Editing a minibinder against a DUF6922 domain-containing protein

The starting design is a 66-residue helical minibinder that rests its second, third and fourth helices against a DUF6922 domain-containing protein from Bacteria candidate phyla. All structures and binding effects here are computed, not measured.

Target sequence, possibly one domain of the protein: MNAKKKNGKSNKKKIAPIKFRRSLFWDVDPKTIDPKKHAAYLVERVVELGNDREARWLYHHYPRPLLRSVIKHSRVLHPSSRVLWNELLKK

Starting binder: NPGDTPAEMAERARKHPGRTARRLMRRLNRRQLRRAAREIRRLVRAGLTLDEIRFGAAMFVMRMLQ

In silico complex, binder last:
């Protein structure tokens, strides 16, 4: 059973850096986006607008509790995006 | 597009699963959205990719709205 909370530790797999589509960040310079400092913003944008590759990166890049918290407290997500990701994050 | 036939909507879901699912699911009331959530859970447990899940959700919701 792979019950370890998100695997942040025992197996650090090198995944090719994800390229975000510019349309996710058209109002800001993508170079200023720091995934650690701007986690909630990035999570919301990818959950709402991300393609499959971007969503997979998001899923593996952030801990489940962080993802759940952002989705739970966001006031900008459409209900359909919230429903989808709530289900995705249950497992 | 409200004027699309079921076949045209299915093709749109195939080409643009995320956009189509988003548009269709926004038309659901709370009860319908709970039904969609159960279907999405089933698709997730089947191990599908995110786009495949979105396609399946779009098809499920389209049938629910017909």
């Amino acid at each position: 059973m792979n019950a370890k909370k998100k695997n942040g530790k025992s197996n650090k797999k090198k995944i090719a850096p994800i390229k975000f589509r510019r349309s996710l960040f058209w109002d800001v310079d993508p170079k200023t986006i720091d995934p650690k400092k701007h986690a909630a913003y990035l999570v919301e944008r990818v959950v709402e607008l991300g393609n499959d590759r971007e969503a997979r990166w998001l899923y593996h890049h952030y801990p489940r509790p962080l993802l759940r918290s952002v989705i739970k407290h966001s006031r900008v997500l459409h209900p359909s995006s919230r429903v989808l990701w709530n289900e995705l994050l249950k497992k | 597009n409200p004027g699309d036939t079921p076949a045209e909507m299915a093709e749109r879901a195939r080409k643009h699963p995320g956009r189509t699912a988003r548009r269709l699911m926004r038309r659901l009331n709370r009860r319908q959205l709970r039904r969609a959530a159960r279907e999405i859970r089933r698709l997730v447990r089947a191990g599908l990719t995110l786009d495949e899940i979105r396609f399946g959700a779009a098809m499920f919701v389209m049938r629910m709205l017909q």

On binder helix 2, Met25 touches target Ser80, while Arg26 forms a salt bridge with target Glu48 and a hydrogen bond with target His78. Helix 3 lies along target Val83, Leu84, Glu87, Leu88 and Lys90. On helix 4, Leu50 meets target Ala55 and Leu84, Arg54 hydrogen-bonds to the target's Gly50 backbone, and Asp51 sits near the similarly charged target Asp52. Each mutant is made from, and compared with, the best design so far.

Q: How does predicted affinity change with G18F?

A: It rises. Gly18 on binder helix 2 has no steady contact, whereas Phe18 lies against target Asp52, Ala55 and Arg56 and hydrogen-bonds to that aspartate through its backbone. The ring probably covers surface that glycine leaves bare. G18F is carried forward.

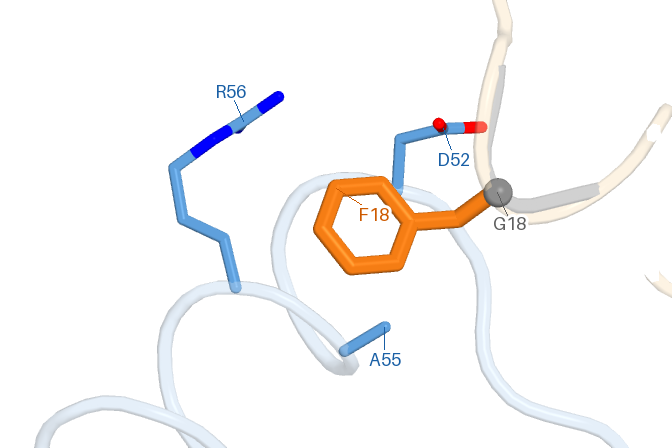
G18F beside target Asp52, Ala55 and Arg56, with the old binder laid onto the new pose, the old residue gray, the new one orange and the target blue. These views use one predicted model apiece and draw its polar contacts as dashes; the description keeps to bonds found in a majority of the models.

Q: Is this binder improved by R19H, L33Q, V44H and D51Q?

A: It appears not; predicted binding is far worse. The edits replace residues that contact target Asp52, Ser80 and Arg56 and graze target Glu87 and Leu88. The mutant cannot be placed reliably, so contacts cannot show which edit matters.

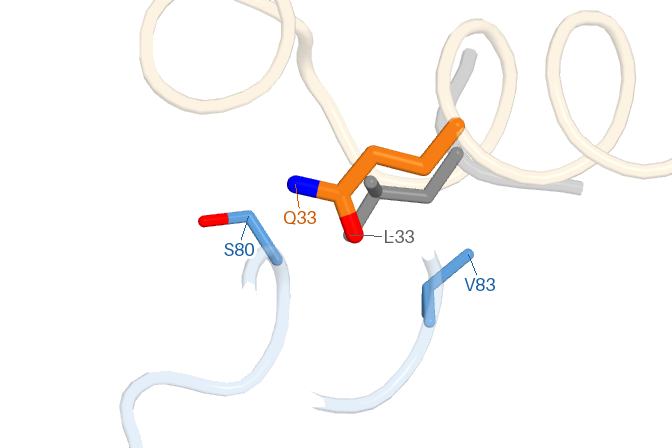
L33Q beside target Ser80 and Val83.

Q: Quick check on F18R with D51E: gain, loss, or wash?

A: A large predicted loss. The pose shifts, and binder Arg18 leaves the ring's patch for target Leu49 and Gly50, near the positive target Arg21. Binder position 51 trades a salt bridge with target Arg56 for a place beside the negative target Asp52. Repulsion at either site may add to the cost of losing the ring.

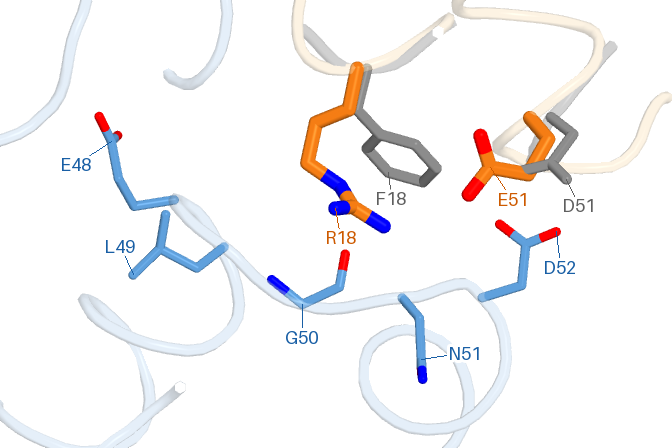
F18R and D51E near target Leu49, Gly50 and Asp52, with the old binder laid onto the new pose.

Q: What does F18L alone do to predicted affinity?

A: It falls sharply. Binder Leu18 still meets target Asp52 and Ala55 but misses Arg56, and binder Arg19 and Arg54 also lose contacts. Being hydrophobic is apparently not enough: phenylalanine's particular size and flat shape seem to suit this patch.

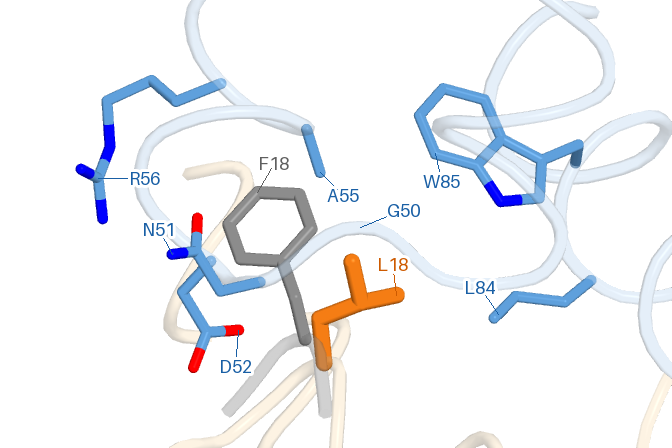
F18L among target residues including Asp52, Ala55 and Arg56.

Q: Do A37M and I53Q improve the binder?

A: It appears not; modelled binding worsens greatly. Binder Ala37 on helix 3 touches target Glu87, and binder Ile53 on helix 4 touches target Leu88. Added bulk at the first or polarity at the second could disturb the fit, but there is no trustworthy pose to check.

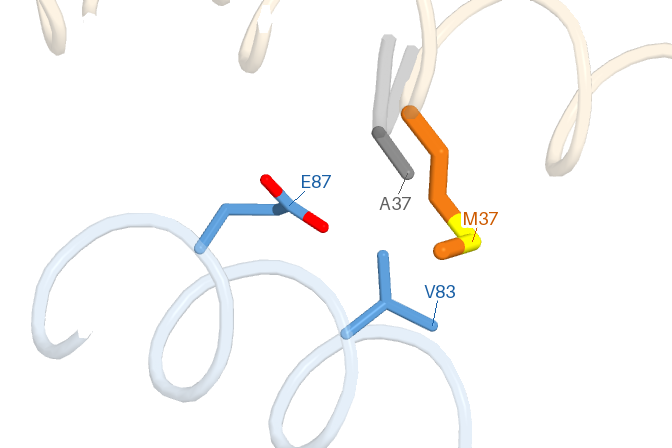
A37M beside target Val83 and Glu87.

Q: Gain, loss, or wash for F18K, R22F, L33W and I40Y?

A: A large predicted loss. Binder helix 2 gives up the Phe18 ring and the arginine that bonds to the target's Gly50 backbone, while helix 3 takes bulky aromatics where it meets target Ser80, Leu84 and Glu87. The mutant's placement is uncertain, leaving the cause unresolved.

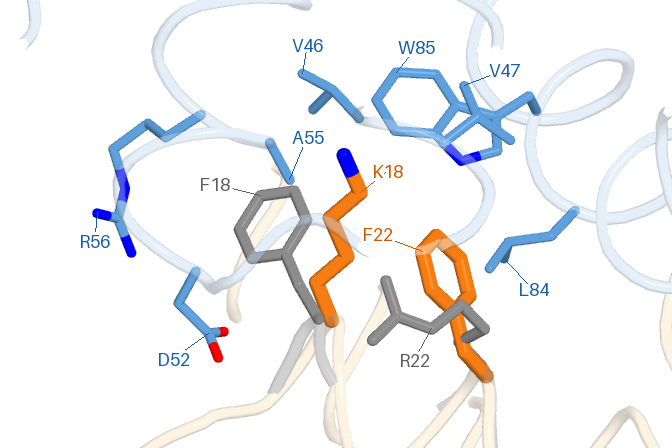
R22F and F18K near target Val47, Asp52 and Leu84, with the mutant laid onto the earlier pose.

Q: How does predicted affinity respond to P17H and A21L?

A: It rises. On binder helix 2, Ala21 only grazes target Leu84, whereas Leu21 rests against it. Binder His17 brushes target Asp52 as lightly as proline does. Fuller hydrophobic contact is the likelier cause, though neither edit is tested alone and some contacts elsewhere disappear. Both edits are kept.

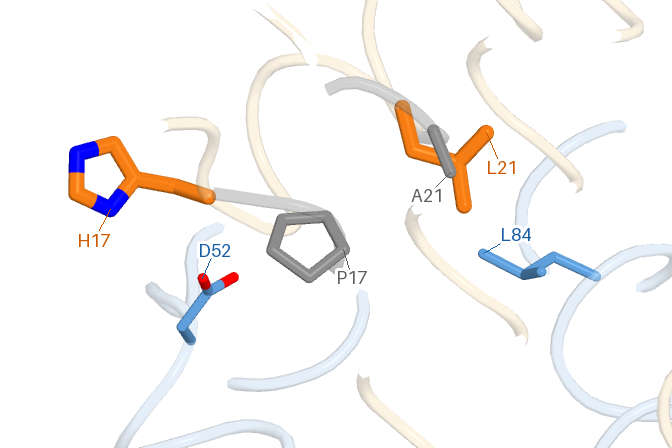
A21L and P17H with target Leu84 and Asp52.

Q: Is the binder improved by F18H and R26V?

A: It appears not; predicted binding is much weaker. The pose shifts, and binder His18 moves to target Glu48 and Leu49, away from the phenylalanine's patch. Binder Val26 still touches target His78 but cannot form arginine's salt bridge with target Glu48. Either loss could unseat helix 2.

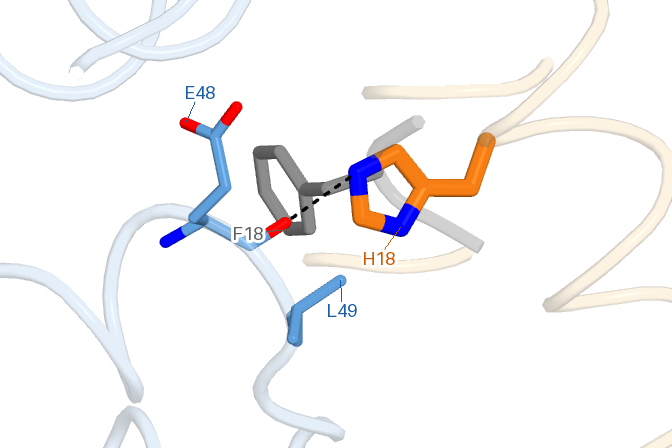
F18H beside target Glu48 and Leu49, with the old binder laid onto the new pose.

Q: Quick check on H17P, R19Q, R30P and R54H: gain, loss, or wash?

A: A predicted gain. Binder Arg19 sits near the like-charged target Arg21, whereas neutral Gln19 touches target Asn51 and hydrogen-bonds to target Asp52. Binder position 54 exchanges a salt bridge with that aspartate for contact with target Leu88. The restored binder Pro17 only skims the target, and position 30 has no steady contact either way. Replacing repulsion with hydrogen bonding plausibly helps, but no edit is isolated. All four are carried forward.

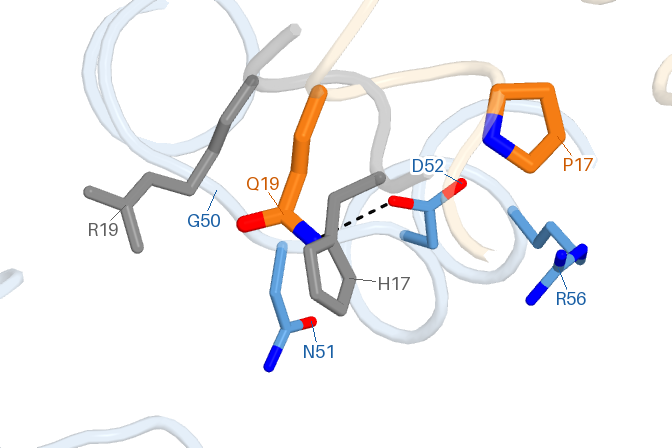
R19Q and H17P near target Asn51, Asp52 and Arg56.

Q: What happens to predicted affinity with R22E and D51F?

A: It drops steeply. Binder Arg22 donates hydrogen bonds to the backbone of target Val47, Glu48 and Gly50. Glutamate cannot do this; it turns to target Ser81 and Leu84 and brings negative charge near target Glu48. Binder Phe51 also forfeits the salt bridge to target Arg56, so both edits may contribute.

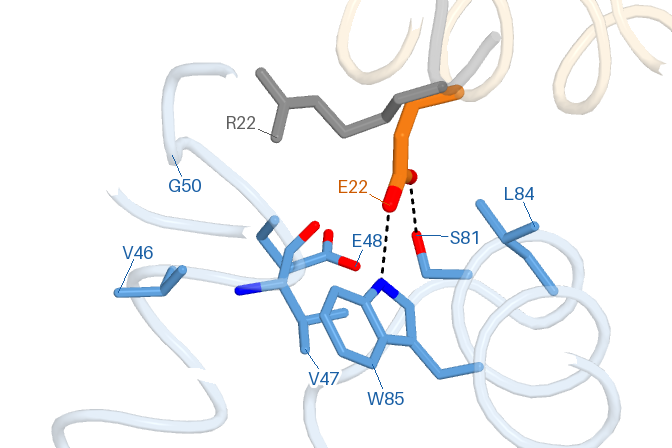
R22E among target residues including Val47, Glu48, Gly50 and Ser81.

Q: Do Q19E and N29S improve the binder?

A: It appears not; predicted binding is about the same. Binder Glu19 still touches target Asn51 and hydrogen-bonds to target Asp52, perhaps offsetting the like charges now paired there. Binder position 29, in a loop, has no lasting contact before or after. Neither edit is kept.

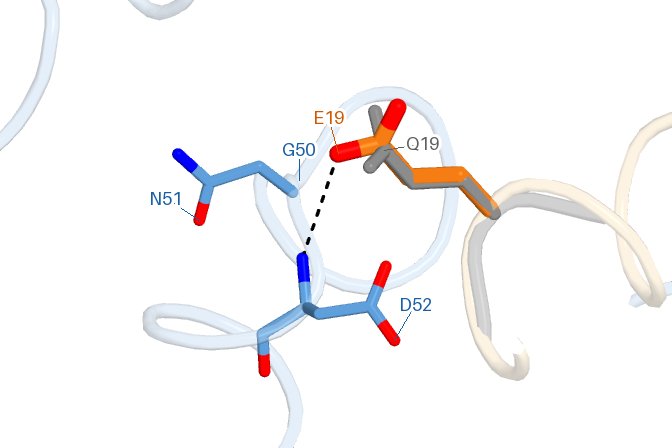
Q19E beside target Gly50, Asn51 and Asp52.

Q: Gain, loss, or wash for R22K with I40V?

A: A predicted wash. Binder Lys22 bonds to the same target backbone sites as arginine, suggesting that a long, positive hydrogen-bond donor is what counts. The smaller binder Val40 still reaches target Leu84 and Glu87. The best design so far stays unchanged.

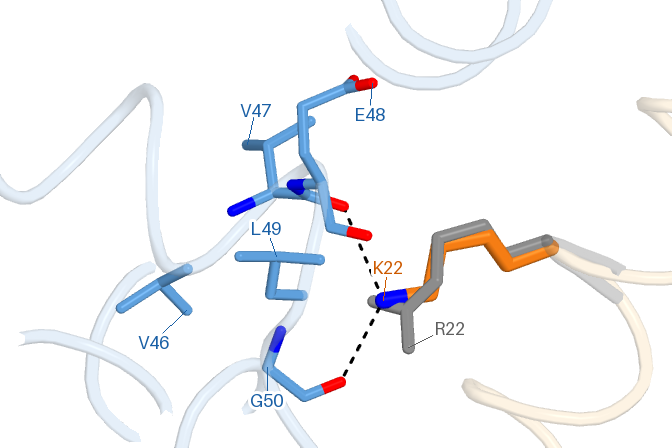
R22K beside target Val46 through Gly50.

Q: How does T49S change predicted affinity?

A: It holds about steady. Neither threonine nor serine at this binder loop position has a steady partner on the target. Binder Leu50 picks up contact with target Arg56, without evident benefit, and the edit is dropped.

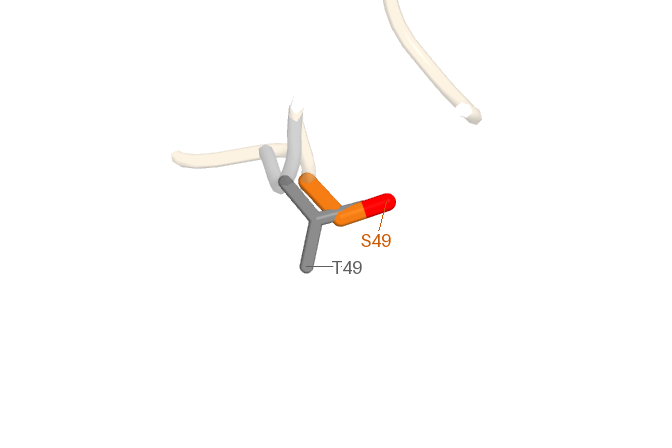
T49S, with no target residue near enough to draw.

Q: Is the binder improved by L33Q and D51E?

A: It appears not; modelled binding hardly changes. Binder Gln33 keeps contact with target Ser80 but loses Val83, and binder Glu51 preserves the salt bridge to target Arg56. This hints that other edits drove the earlier losses involving these two, although the surrounding sequence now differs. Neither is retained.

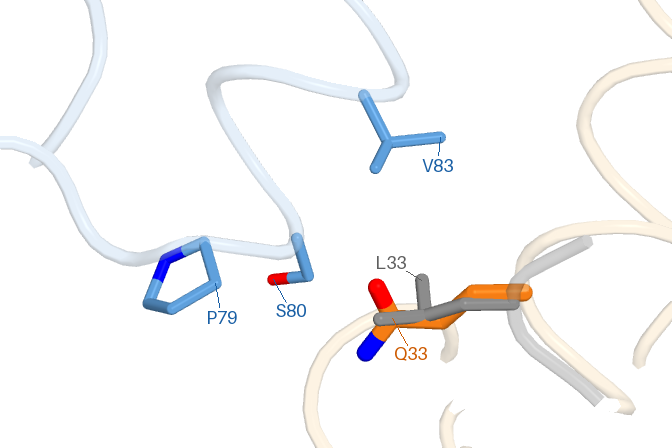
L33Q beside target Pro79, Ser80 and Val83.

Q: Quick check on F18W, Q19Y, L33I and D51Y: gain, loss, or wash?

A: A predicted loss. Binder Trp18 leaves target Arg56 but spreads onto target Val47, Leu84 and Trp85, and binder Ile33 keeps leucine's contacts. However, binder Tyr19 retains only its backbone bond to target Asp52, and binder Tyr51 loses the salt bridge. These polar losses may outweigh the wider packing, or tryptophan may itself fit less well.

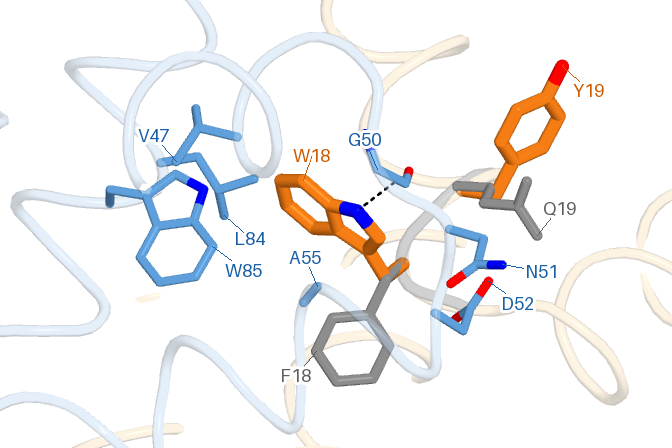
F18W and Q19Y among target residues including Asn51, Asp52, Leu84 and Trp85.

Q: What do L21K and R41Y do to predicted affinity?

A: It falls a long way. Binder Lys21 still touches target Leu84, and Tyr41 on binder helix 3 replaces a like-charge pairing with packing against target Lys90. The contacts do not readily explain the drop. One possibility is the cost of holding lysine's charge against a hydrophobic surface.

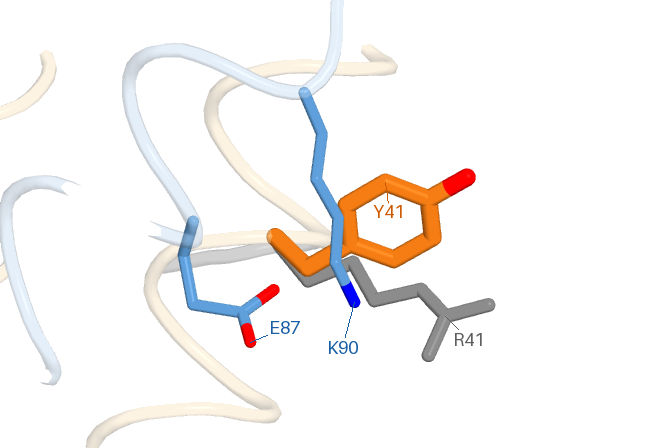
R41Y beside target Glu87 and Lys90.

Q: Do F18L, Q19R, P30R and H54R improve the binder?

A: It appears not; predicted binding is far poorer. Binder Leu18 again misses target Arg56, and binder Arg19 loses glutamine's hydrogen bonding to target Asp52. Binder Arg54 leaves target Leu88 for the vicinity of the positive target Arg56, while position 30 remains unengaged. F18L was costly alone and probably contributes here.

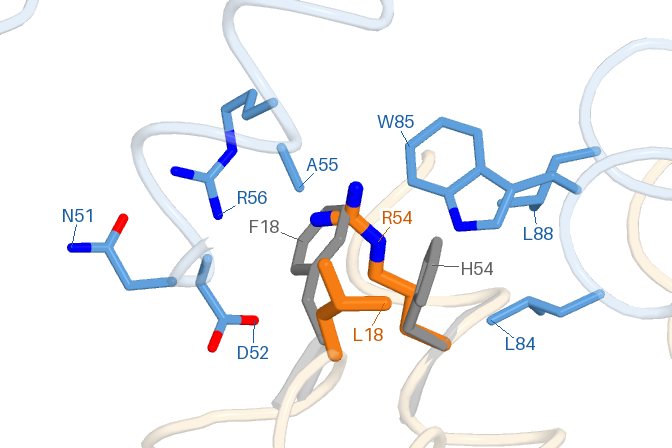
F18L and H54R near target Asp52, Ala55, Arg56 and Leu88.

Q: Gain, loss, or wash for R22I, R26D, V44A and D51L?

A: A large predicted loss. Binder Ile22 rests on target Ser81 and Leu84 without arginine's bonds to the backbone. Binder Asp26 bonds to target Ser80 in place of Glu48, and binder Leu51 cannot pair with target Arg56. Binder Ala44 loses only a faint contact. Stripping out so much complementary charge is the likely cause.

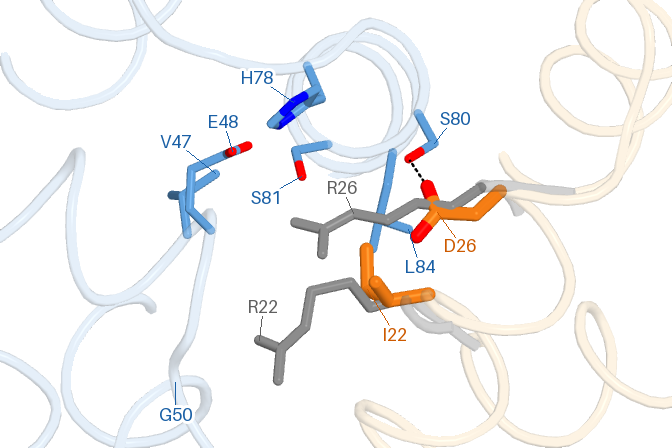
R22I and R26D near target Glu48, His78, Ser80 and Leu84.

The best design overall carries G18F, R19Q, A21L, R30P and R54H. It is predicted to bind far better than the start, and its interface is modelled with confidence.

Final binder: NPGDTPAEMAERARKHPFQTLRRLMRRLNPRQLRRAAREIRRLVRAGLTLDEIHFGAAMFVMRMLQ

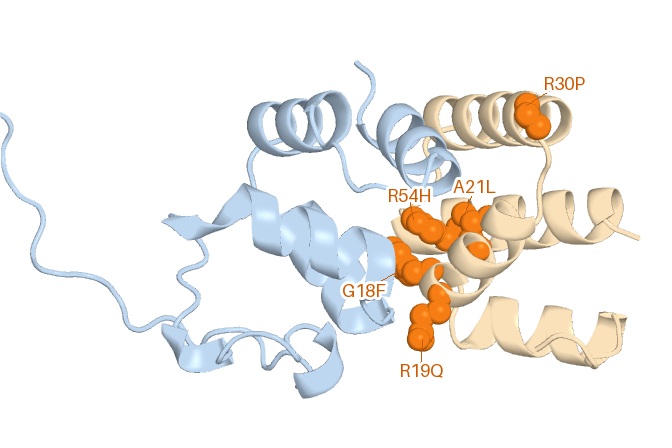
The final complex, with the target pale blue, the binder pale orange and side chains that differ from the start as orange spheres.

Against this target, the predictions favor an interface led by binder helix 2. Position 18 has the clearest evidence, preferring phenylalanine against target Asp52, Ala55 and Arg56. Combined edits suggest a hydrogen-bonding glutamine or glutamate at 19 for target Asn51 and Asp52, leucine at 21 for target Leu84, arginine or lysine at 22 for the target backbone at Val47, Glu48 and Gly50, and arginine at 26 for target Glu48.

In support, the favored designs have isoleucine or valine at binder position 40 against target Leu84 and Glu87, an acidic residue at 51 facing target Arg56, and histidine at 54 on target Leu88. Binder positions 29, 33 and 49 tolerate modest changes. The predictions argue against leucine at 18 and, less directly, against positive charge at 18, 19 or 21, removing positive charge from 22 or 26, and giving up the acid at 51.